# Fitting a minibinder to a Bacteroidota Aha1-like domain

The surface our binder covers is a largely hydrophobic patch, where an exposed phenylalanine on a loop sits beside aromatic and aliphatic side chains from strands and helices. Charged residues line its edges. It belongs to an Activator of Hsp90 ATPase homologue 1/2-like C-terminal domain-containing protein from Bacteroidota.

Here is the target: MSEGKYVKQSYQFNASVADVWDALINPEKTRQYMFGCDPVTGWIPGEALDWVGAEDGITYVKGKLVQFDPPFIFSMTTYDPSAPIQDDYHVVGEYKLSHENGITTMEISQGDFSKVTNGDERFEEAKKSWKSAMEVFRKVVES

And here is the starting minibinder, 67 residues long: MGEREEEREEREEEKERLLLSVAFFFAPFFPGEREIFRRLLEFIEEGDANVLEANRFFLKLKEEAAR

Here is the predicted structure of the unmutated complex.
Amino acid sequence: MSEGKYVKQSYQFNASVADVWDALINPEKTRQYMFGCDPVTGWIPGEALDWVGAEDGITYVKGKLVQFDPPFIFSMTTYDPSAPIQDDYHVVGEYKLSHENGITTMEISQGDFSKVTNGDERFEEAKKSWKSAMEVFRKVVES
Amino acid sequence: MGEREEEREEREEEKERLLLSVAFFFAPFFPGEREIFRRLLEFIEEGDANVLEANRFFLKLKEEAAR
Repeated sequence: MSEGKYVKQSYQFNASVADVWDALINPEKTRQYMFGCDPVTGWIPGEALDWVGAEDGITYVKGKLVQFDPPFIFSMTTYDPSAPIQDDYHVVGEYKLSHENGITTMEISQGDFSKVTNGDERFEEAKKSWKSAMEVFRKVVES
Repeated sequence: MGEREEEREEREEEKERLLLSVAFFFAPFFPGEREIFRRLLEFIEEGDANVLEANRFFLKLKEEAAR
């Protein structure tokens, strides 16, 4: 079996699992770190999940909700609807939360980049970008 | 410190939050869009853009890239 290309990283927060989970799904929180966007979905796996600008109503990112097991698992596909080349496959982003001794651990996974156009370059960029992204997310969670 | 300085500090904090939120938005959703990301950060930094102005500029950049 092919191994695929997945970004996998782990982060710990001095916060409850409920607080970290809230920051992932609550529009008042997501606006602060997702370019002003709300997650717009019915929260039923298999349905659309779009990221929509709260003030302009424009859909910036489209996708589908893959797993939703509150407060532990949230995963979705994402793609840029304006991209000139559209793949048949879209990468899956996943957040898995666990909690031990007052510390919440979030494991992220993003892939499979081997199945998308320019996947090697996109994989390397994603690896680098997640670190700075988590600095933003931490500020929102721990504010 | 006067009122001008407090207002400047508030604008700088808002700008920093916007710059950081752009980094998060690009990391999980737009890998491979590094030039658009760079230009957007430059626009926010140099122009004191708010979130709506940044969103409009981003859409303009996406339109240009699609040609």

The binder's first helix lies across the target's M34, F35 and V136, while its third helix meets F35 and Y60. Every structure here is a computer model, and every effect on binding is a prediction from such models, with nothing measured.

Each mutant is built on, and compared with, the best design so far, which we call the parent sequence. Substitutions always refer to the binder.

## 1. K62F

K62F is predicted to diminish binding sharply. In the parent sequence, this lysine on the third helix forms a salt bridge with the target's D80. The mutant has no reliable binding pose, plausibly because a phenyl ring cannot offer that carboxylate a positive charge. We keep lysine.

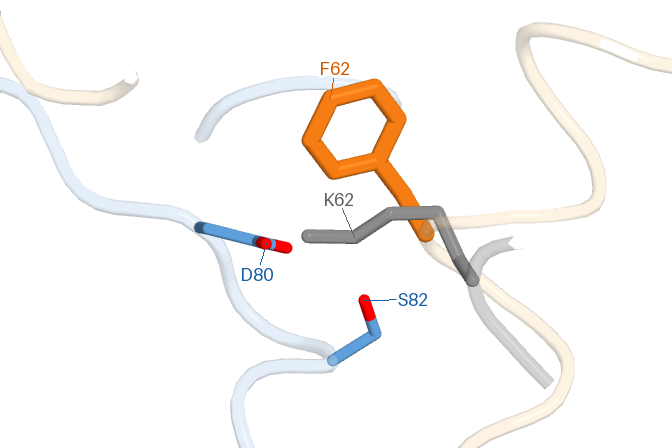
K62F is overlaid on the parent pose near target D80 and S82, with the old side chain gray, the new one orange and target residues blue. Here and below, any dashes link polar atoms that lie close in one sampled model; a bond that most other predictions lack is treated as absent in the text.

## 2. A54D

A54D is computed to be strongly unfavorable. The third-helix alanine rests against the target's F35, and with aspartate the model cannot place the binder convincingly. Pressing a negative charge against an aromatic ring, near the target's acidic D56, is probably costly. Alanine stays.

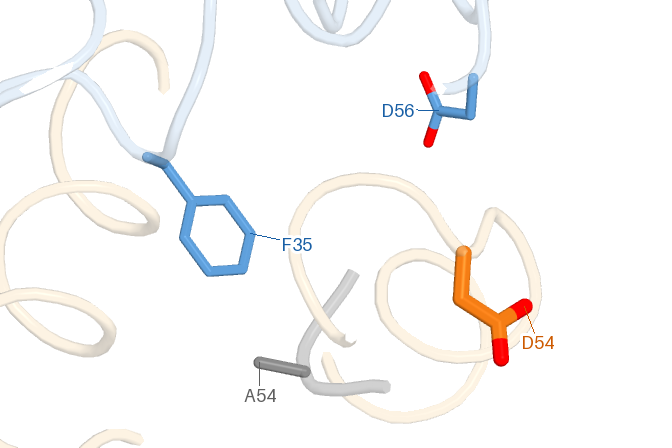
A54D is overlaid on the parent pose beside target F35 and D56.

## 3. R17M/N55Q

Together, R17M and N55Q are predicted to boost binding. On the first helix, R17 only grazes the target's Q32, whereas methionine settles against its hydrophobic V136. On the third helix, Q55 keeps the asparagine's contacts with target F35 and Y60, and its longer side chain brings the amide into a hydrogen bond with the F35 backbone.

Both changes make chemical sense, but we cannot divide the credit. This mutant becomes the parent sequence.

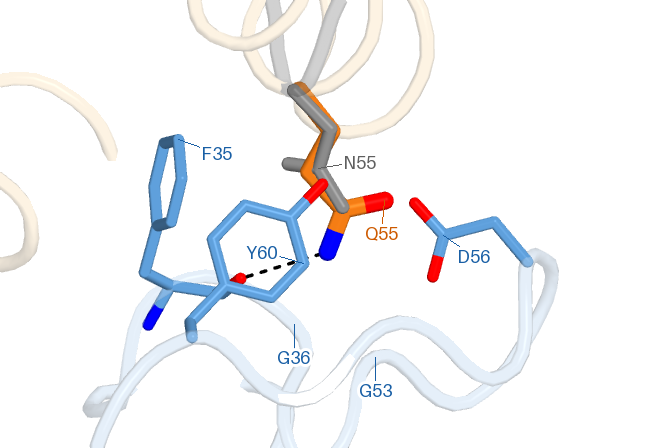
N55Q is shown among target F35, G36, G53, D56 and Y60.

## 4. S21F

For S21F, the computed effect is unfavorable. The first-helix serine lies against the target's Y33, while phenylalanine contacts M34 and F35 instead. Meanwhile, the binder's F25 loses target F35 and C37. The extra bulk seems to disturb a neighbor that already fits, so we retain serine.

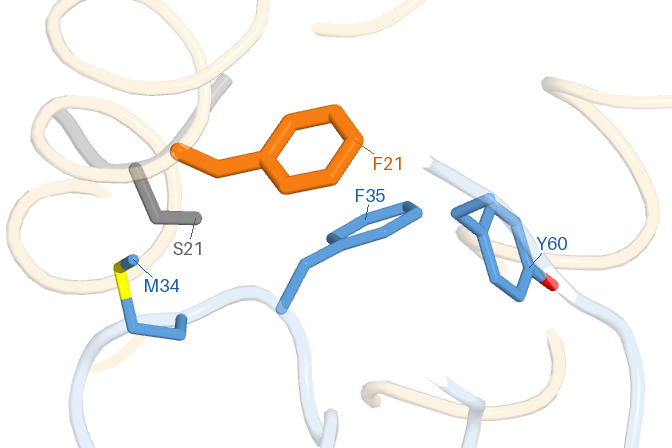
S21F appears by target M34, F35 and Y60, with the old binder overlaid on the new pose.

## 5. F26Y/L40F

The pair F26Y/L40F is predicted to diminish binding. Both positions, on the first and second helices respectively, touch the target's F35 before and after, and Y26 also reaches target Y60. However, the binder's A54 loses F35 and its F58 loses Y60. Larger side chains may crowd the third helix away, though either substitution could be responsible. Neither is kept.

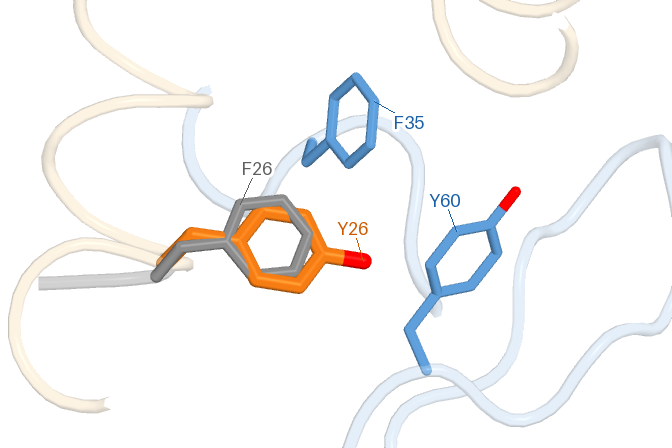
F26Y is shown next to target F35 and Y60.

## 6. Q55I

With Q55I, predicted binding is greatly diminished. Glutamine lies against target F35 and Y60 and hydrogen-bonds to the F35 backbone, while the mutant yields no dependable pose. Isoleucine has no polar group and branches close to the helix. Since asparagine also works here in the model, the site appears to prefer an amide. Glutamine remains.

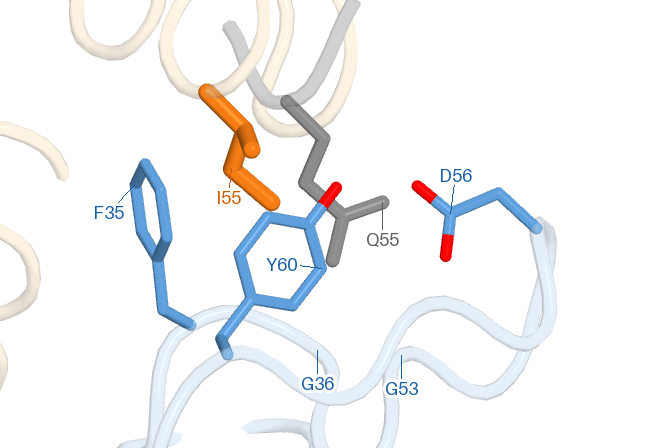
Q55I is shown among target F35, G36, G53, D56 and Y60.

## 7. F29M

F29M leaves predicted binding essentially unchanged. At the end of the first helix, phenylalanine touches target V61, Y79 and D80, and methionine touches V61, T78 and Y79. A flexible hydrophobic chain can apparently stand in for the ring. With nothing gained, we keep the parent sequence.

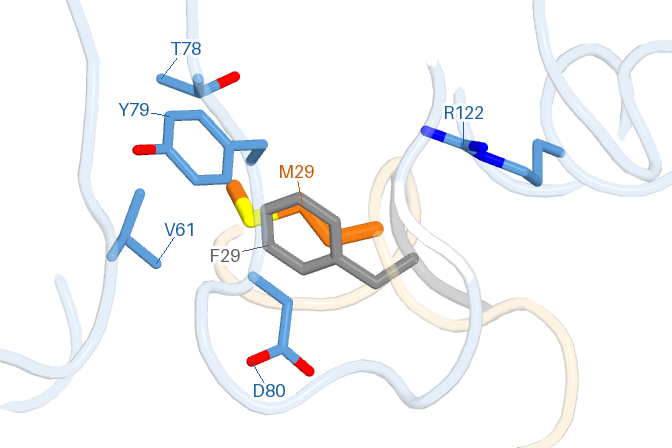
F29M is shown with target V61, T78, Y79, D80 and R122.

## 8. V22W/F24I

V22W/F24I is computed to be highly unfavorable. In the parent's first helix, V22 meets the target's F35, and F24 nestles among M34, S129, W130 and A133. No trustworthy complex emerges for the mutant. Tryptophan may be too large for one site, or isoleucine too short for the other, and we discard both.

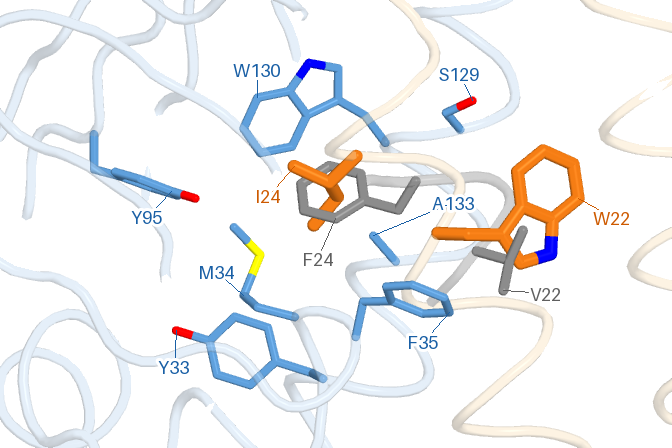
V22W and F24I are shown with target Y33, M34, F35, Y95, S129, W130 and A133.

## 9. F24K/F29E

We see a steep predicted loss of binding with F24K/F29E. The binder's F24 normally lies against target M34 and W130, and its F29 against V61, Y79 and D80. The mutant's pose is too uncertain to interpret, but burying charges on this surface is likely expensive, and glutamate could also repel D80. Both phenylalanines stay.

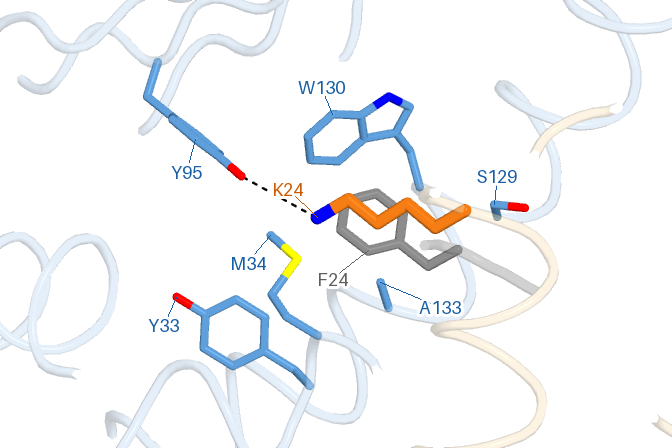
F24K is shown with target Y33, M34, Y95, S129, W130 and A133.

## 10. G47N

G47N is predicted to boost binding. This position ends the second helix, and neither residue makes a lasting contact with the target. Elsewhere, the binder's P31 regains contact with target R122, but the contacts do not really explain the improvement. An effect on the binder's own shape is possible. N47 joins the parent sequence.

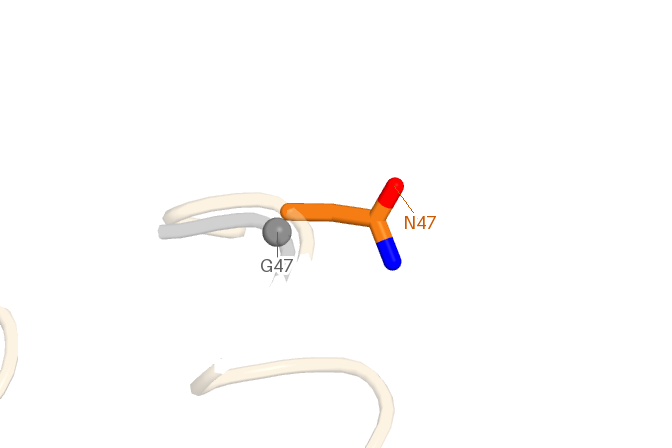
G47N is shown with no target residue close enough to draw.

## 11. E33N/L40N

The computed outcome of E33N/L40N is unfavorable. The binder's loop residue E33 sits near the like-charged target D80, which asparagine only brushes. In the second helix, L40 rests on target F35, and asparagine nearly loses that contact. Giving up hydrophobic cover may outweigh any relief from repulsion, although the substitutions are not tested separately. We leave both behind.

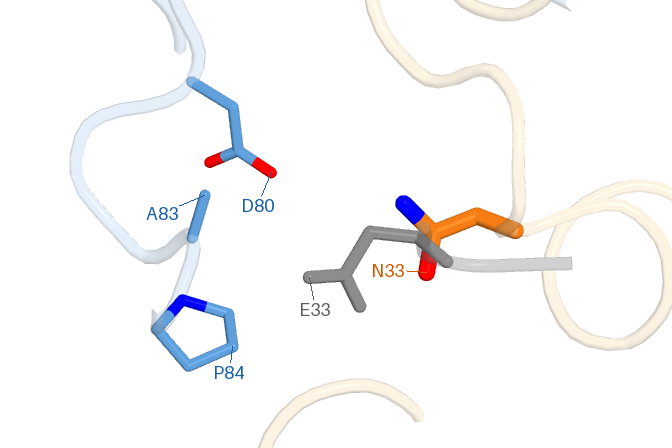
E33N is shown near target D80, A83 and P84.

## 12. L20R/A54S

L20R/A54S is computed to be about neutral. On the first helix, arginine keeps leucine's contact with target V136 and adds a salt bridge to E135 and a hydrogen bond to the S132 backbone. Exposed polar bonds compete with water, which may explain why they bring no gain.

Serine at 54 still touches target F35. Recalling A54D, we can infer that this spot accepts a small, uncharged residue. The parent sequence stands.

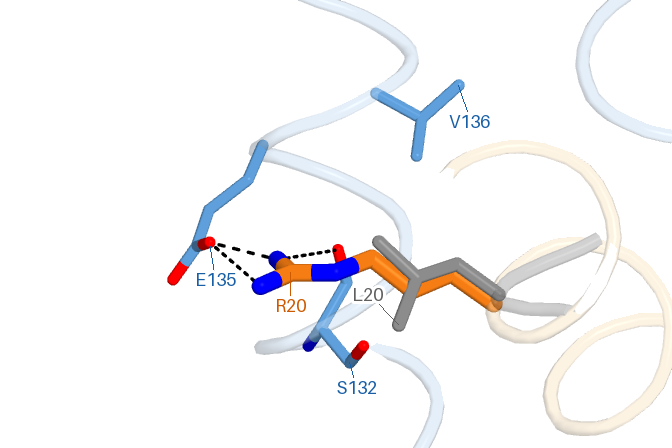
L20R is shown with target S132, E135 and V136.

## 13. A66R

A66R is predicted to diminish binding. Near the end of the third helix, alanine has no stable target contact, and arginine merely skims target S82. Farther away, the binder's F29 loses target T78 and its P31 loses R122, while other contacts form. These shifts offer no clear explanation, and we keep alanine.

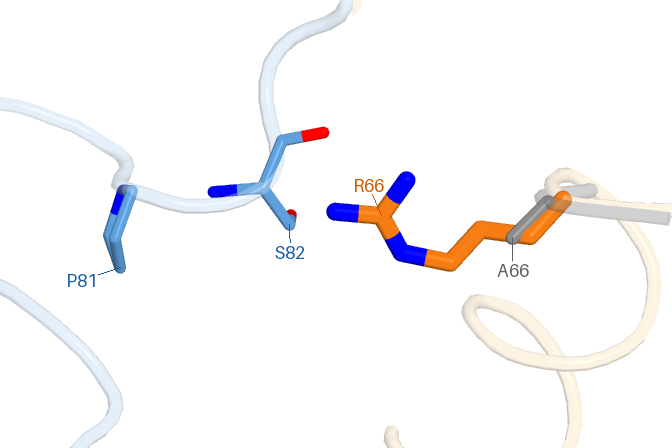
A66R is shown near target P81 and S82.

## 14. F29S/Q55M

For F29S/Q55M, the computation is strongly unfavorable. The parent's F29 covers target V61, T78, Y79 and D80, and its Q55 hydrogen-bonds to the F35 backbone. The mutant finds no credible pose. Serine lacks the hydrophobic bulk shared by phenylalanine and methionine at 29, while methionine at 55 lacks the amide. Either loss could matter, and neither substitution goes forward.

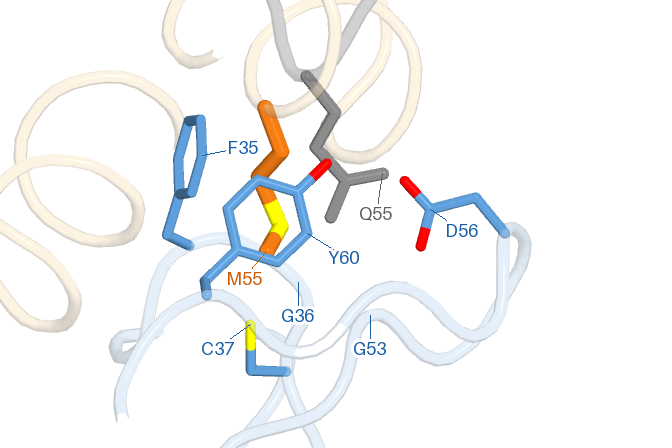
Q55M is overlaid on the parent pose among target F35, G36, C37, G53, D56 and Y60.

## 15. L18Y/F25Y

L18Y/F25Y is predicted to diminish binding substantially. On the first helix, L18 touches target F35, whereas Y18 moves to Q32, Y33 and V136 and hydrogen-bonds to the backbone of Q32 and Y33. The binder's F25 contacts target M34, F35, C37, W51, Y60 and V61. Of these, Y25 keeps only M34, turning toward W130 and A133 and hydrogen-bonding to Y95.

Both positions thus abandon F35, and the new hydrogen bonds apparently cannot repay the lost packing. We stay with the parent sequence.

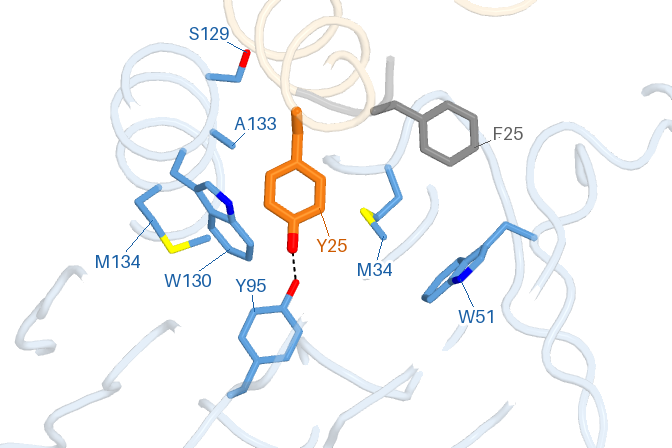
F25Y is shown with target M34, W51, Y95, S129, W130, A133 and M134.

## 16. P28M/P31S

P28M/P31S is predicted to boost binding greatly. Late in the first helix, P28 makes a backbone hydrogen bond to target R122. Methionine instead reaches into a pocket formed by target M76, Y95 and W130, with its backbone bonding to Q110. In the following loop, P31 touches target N118, E121 and R122, whereas serine contacts R122, E125 and A126 and hydrogen-bonds to the R122 backbone.

The binder's F24 also gains target Y33 and M134, although its F25 loses C37 and W51. Filling a hydrophobic pocket is a plausible source of the gain, but the substitutions arrive together. Both enter the parent sequence.

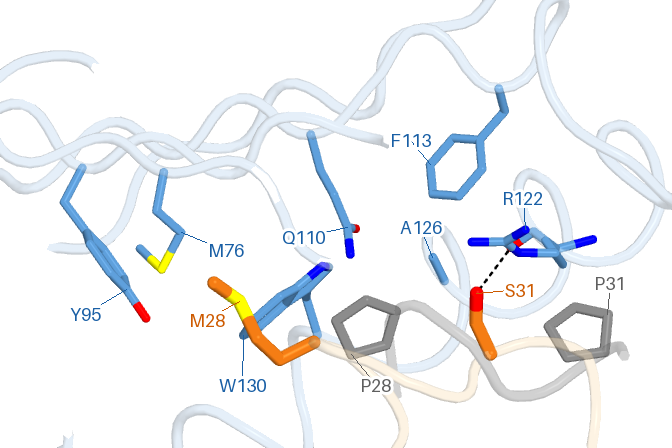
P28M and P31S appear with target M76, Y95, Q110, F113, R122, A126 and W130, with the old binder overlaid on the new pose.

## 17. S21F/V22S

S21F/V22S is computed to be very unfavorable. This time F21 keeps serine's contact with target Y33 and adds Q32, while S22 all but loses valine's contact with F35. The binder's M17, L18 and L20 also lose target V136, F35 and K139, respectively. Bulk at 21 again seems to unsettle its neighbors, and removing valine may compound that. Neither is retained.

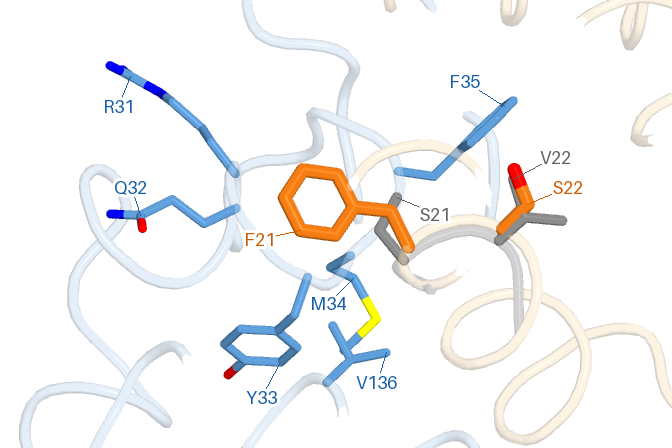
S21F and V22S are shown with target R31, Q32, Y33, M34, F35 and V136.

## 18. S31P/D48E

S31P/D48E makes little difference to predicted binding. Back in the loop, proline gives up serine's hydrogen bond but keeps target R122, E125 and A126 and adds F113. Position 48, in another loop, stays clear of the target with either acid. The serine's bond therefore looks dispensable, which points toward M28 as the main source of the earlier gain. The parent sequence is unchanged.

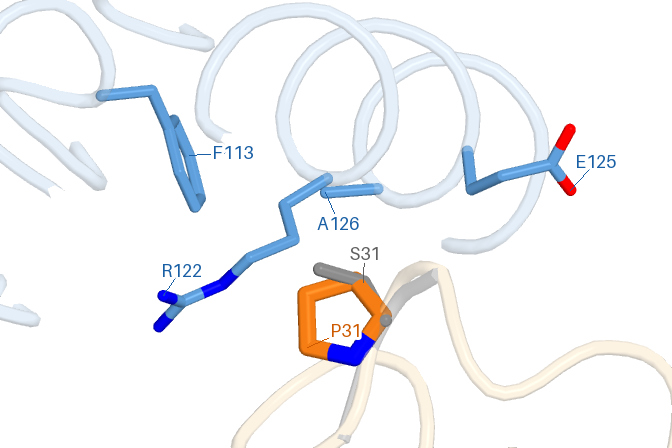
S31P is shown with target F113, R122, E125 and A126.

## What this target wants from a binder

The best design carries R17M/P28M/P31S/G47N/N55Q. It has a confidently modelled interface and is predicted to bind far better than the start.

Its sequence is: MGEREEEREEREEEKEMLLLSVAFFFAMFFSGEREIFRRLLEFIEENDANVLEAQRFFLKLKEEAAR

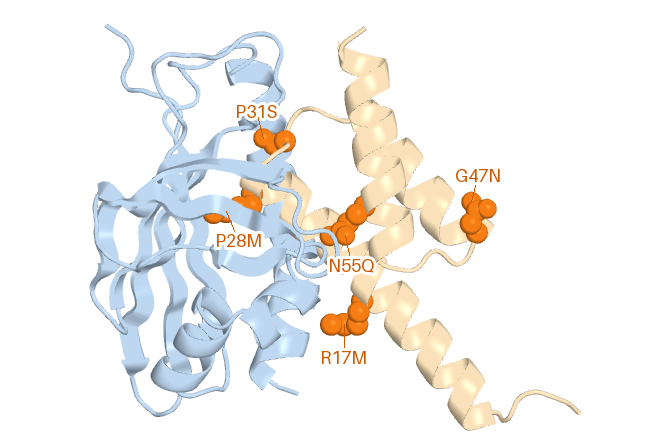
The whole final complex shows the target in pale blue, the binder in pale orange and the side chains that differ from the start as orange spheres.

The predictions favor a close hydrophobic fit around the target's F35, supplied by the binder's L18, V22, F25, L40 and F58, with a small, uncharged residue at 54. They also favor filling the space beside target W130 with phenylalanine at binder position 24 and methionine at 28. Position 29 suits phenylalanine or methionine against target V61, and methionine at 17 fits against V136.

Among polar contacts, the models favor glutamine at binder position 55, bonded to the F35 backbone, and lysine at 62, paired with target D80. Positions 20 and 31 appear more tolerant, and asparagine at 47 is favored for reasons the contacts do not reveal.

The predictions argue against a bulky ring at 21, charges in the hydrophobic center, larger side chains crowding the target's F35, and trading established packing for new hydrogen bonds. Several of these lessons rest on paired substitutions, so they are firmer for the region than for any single residue.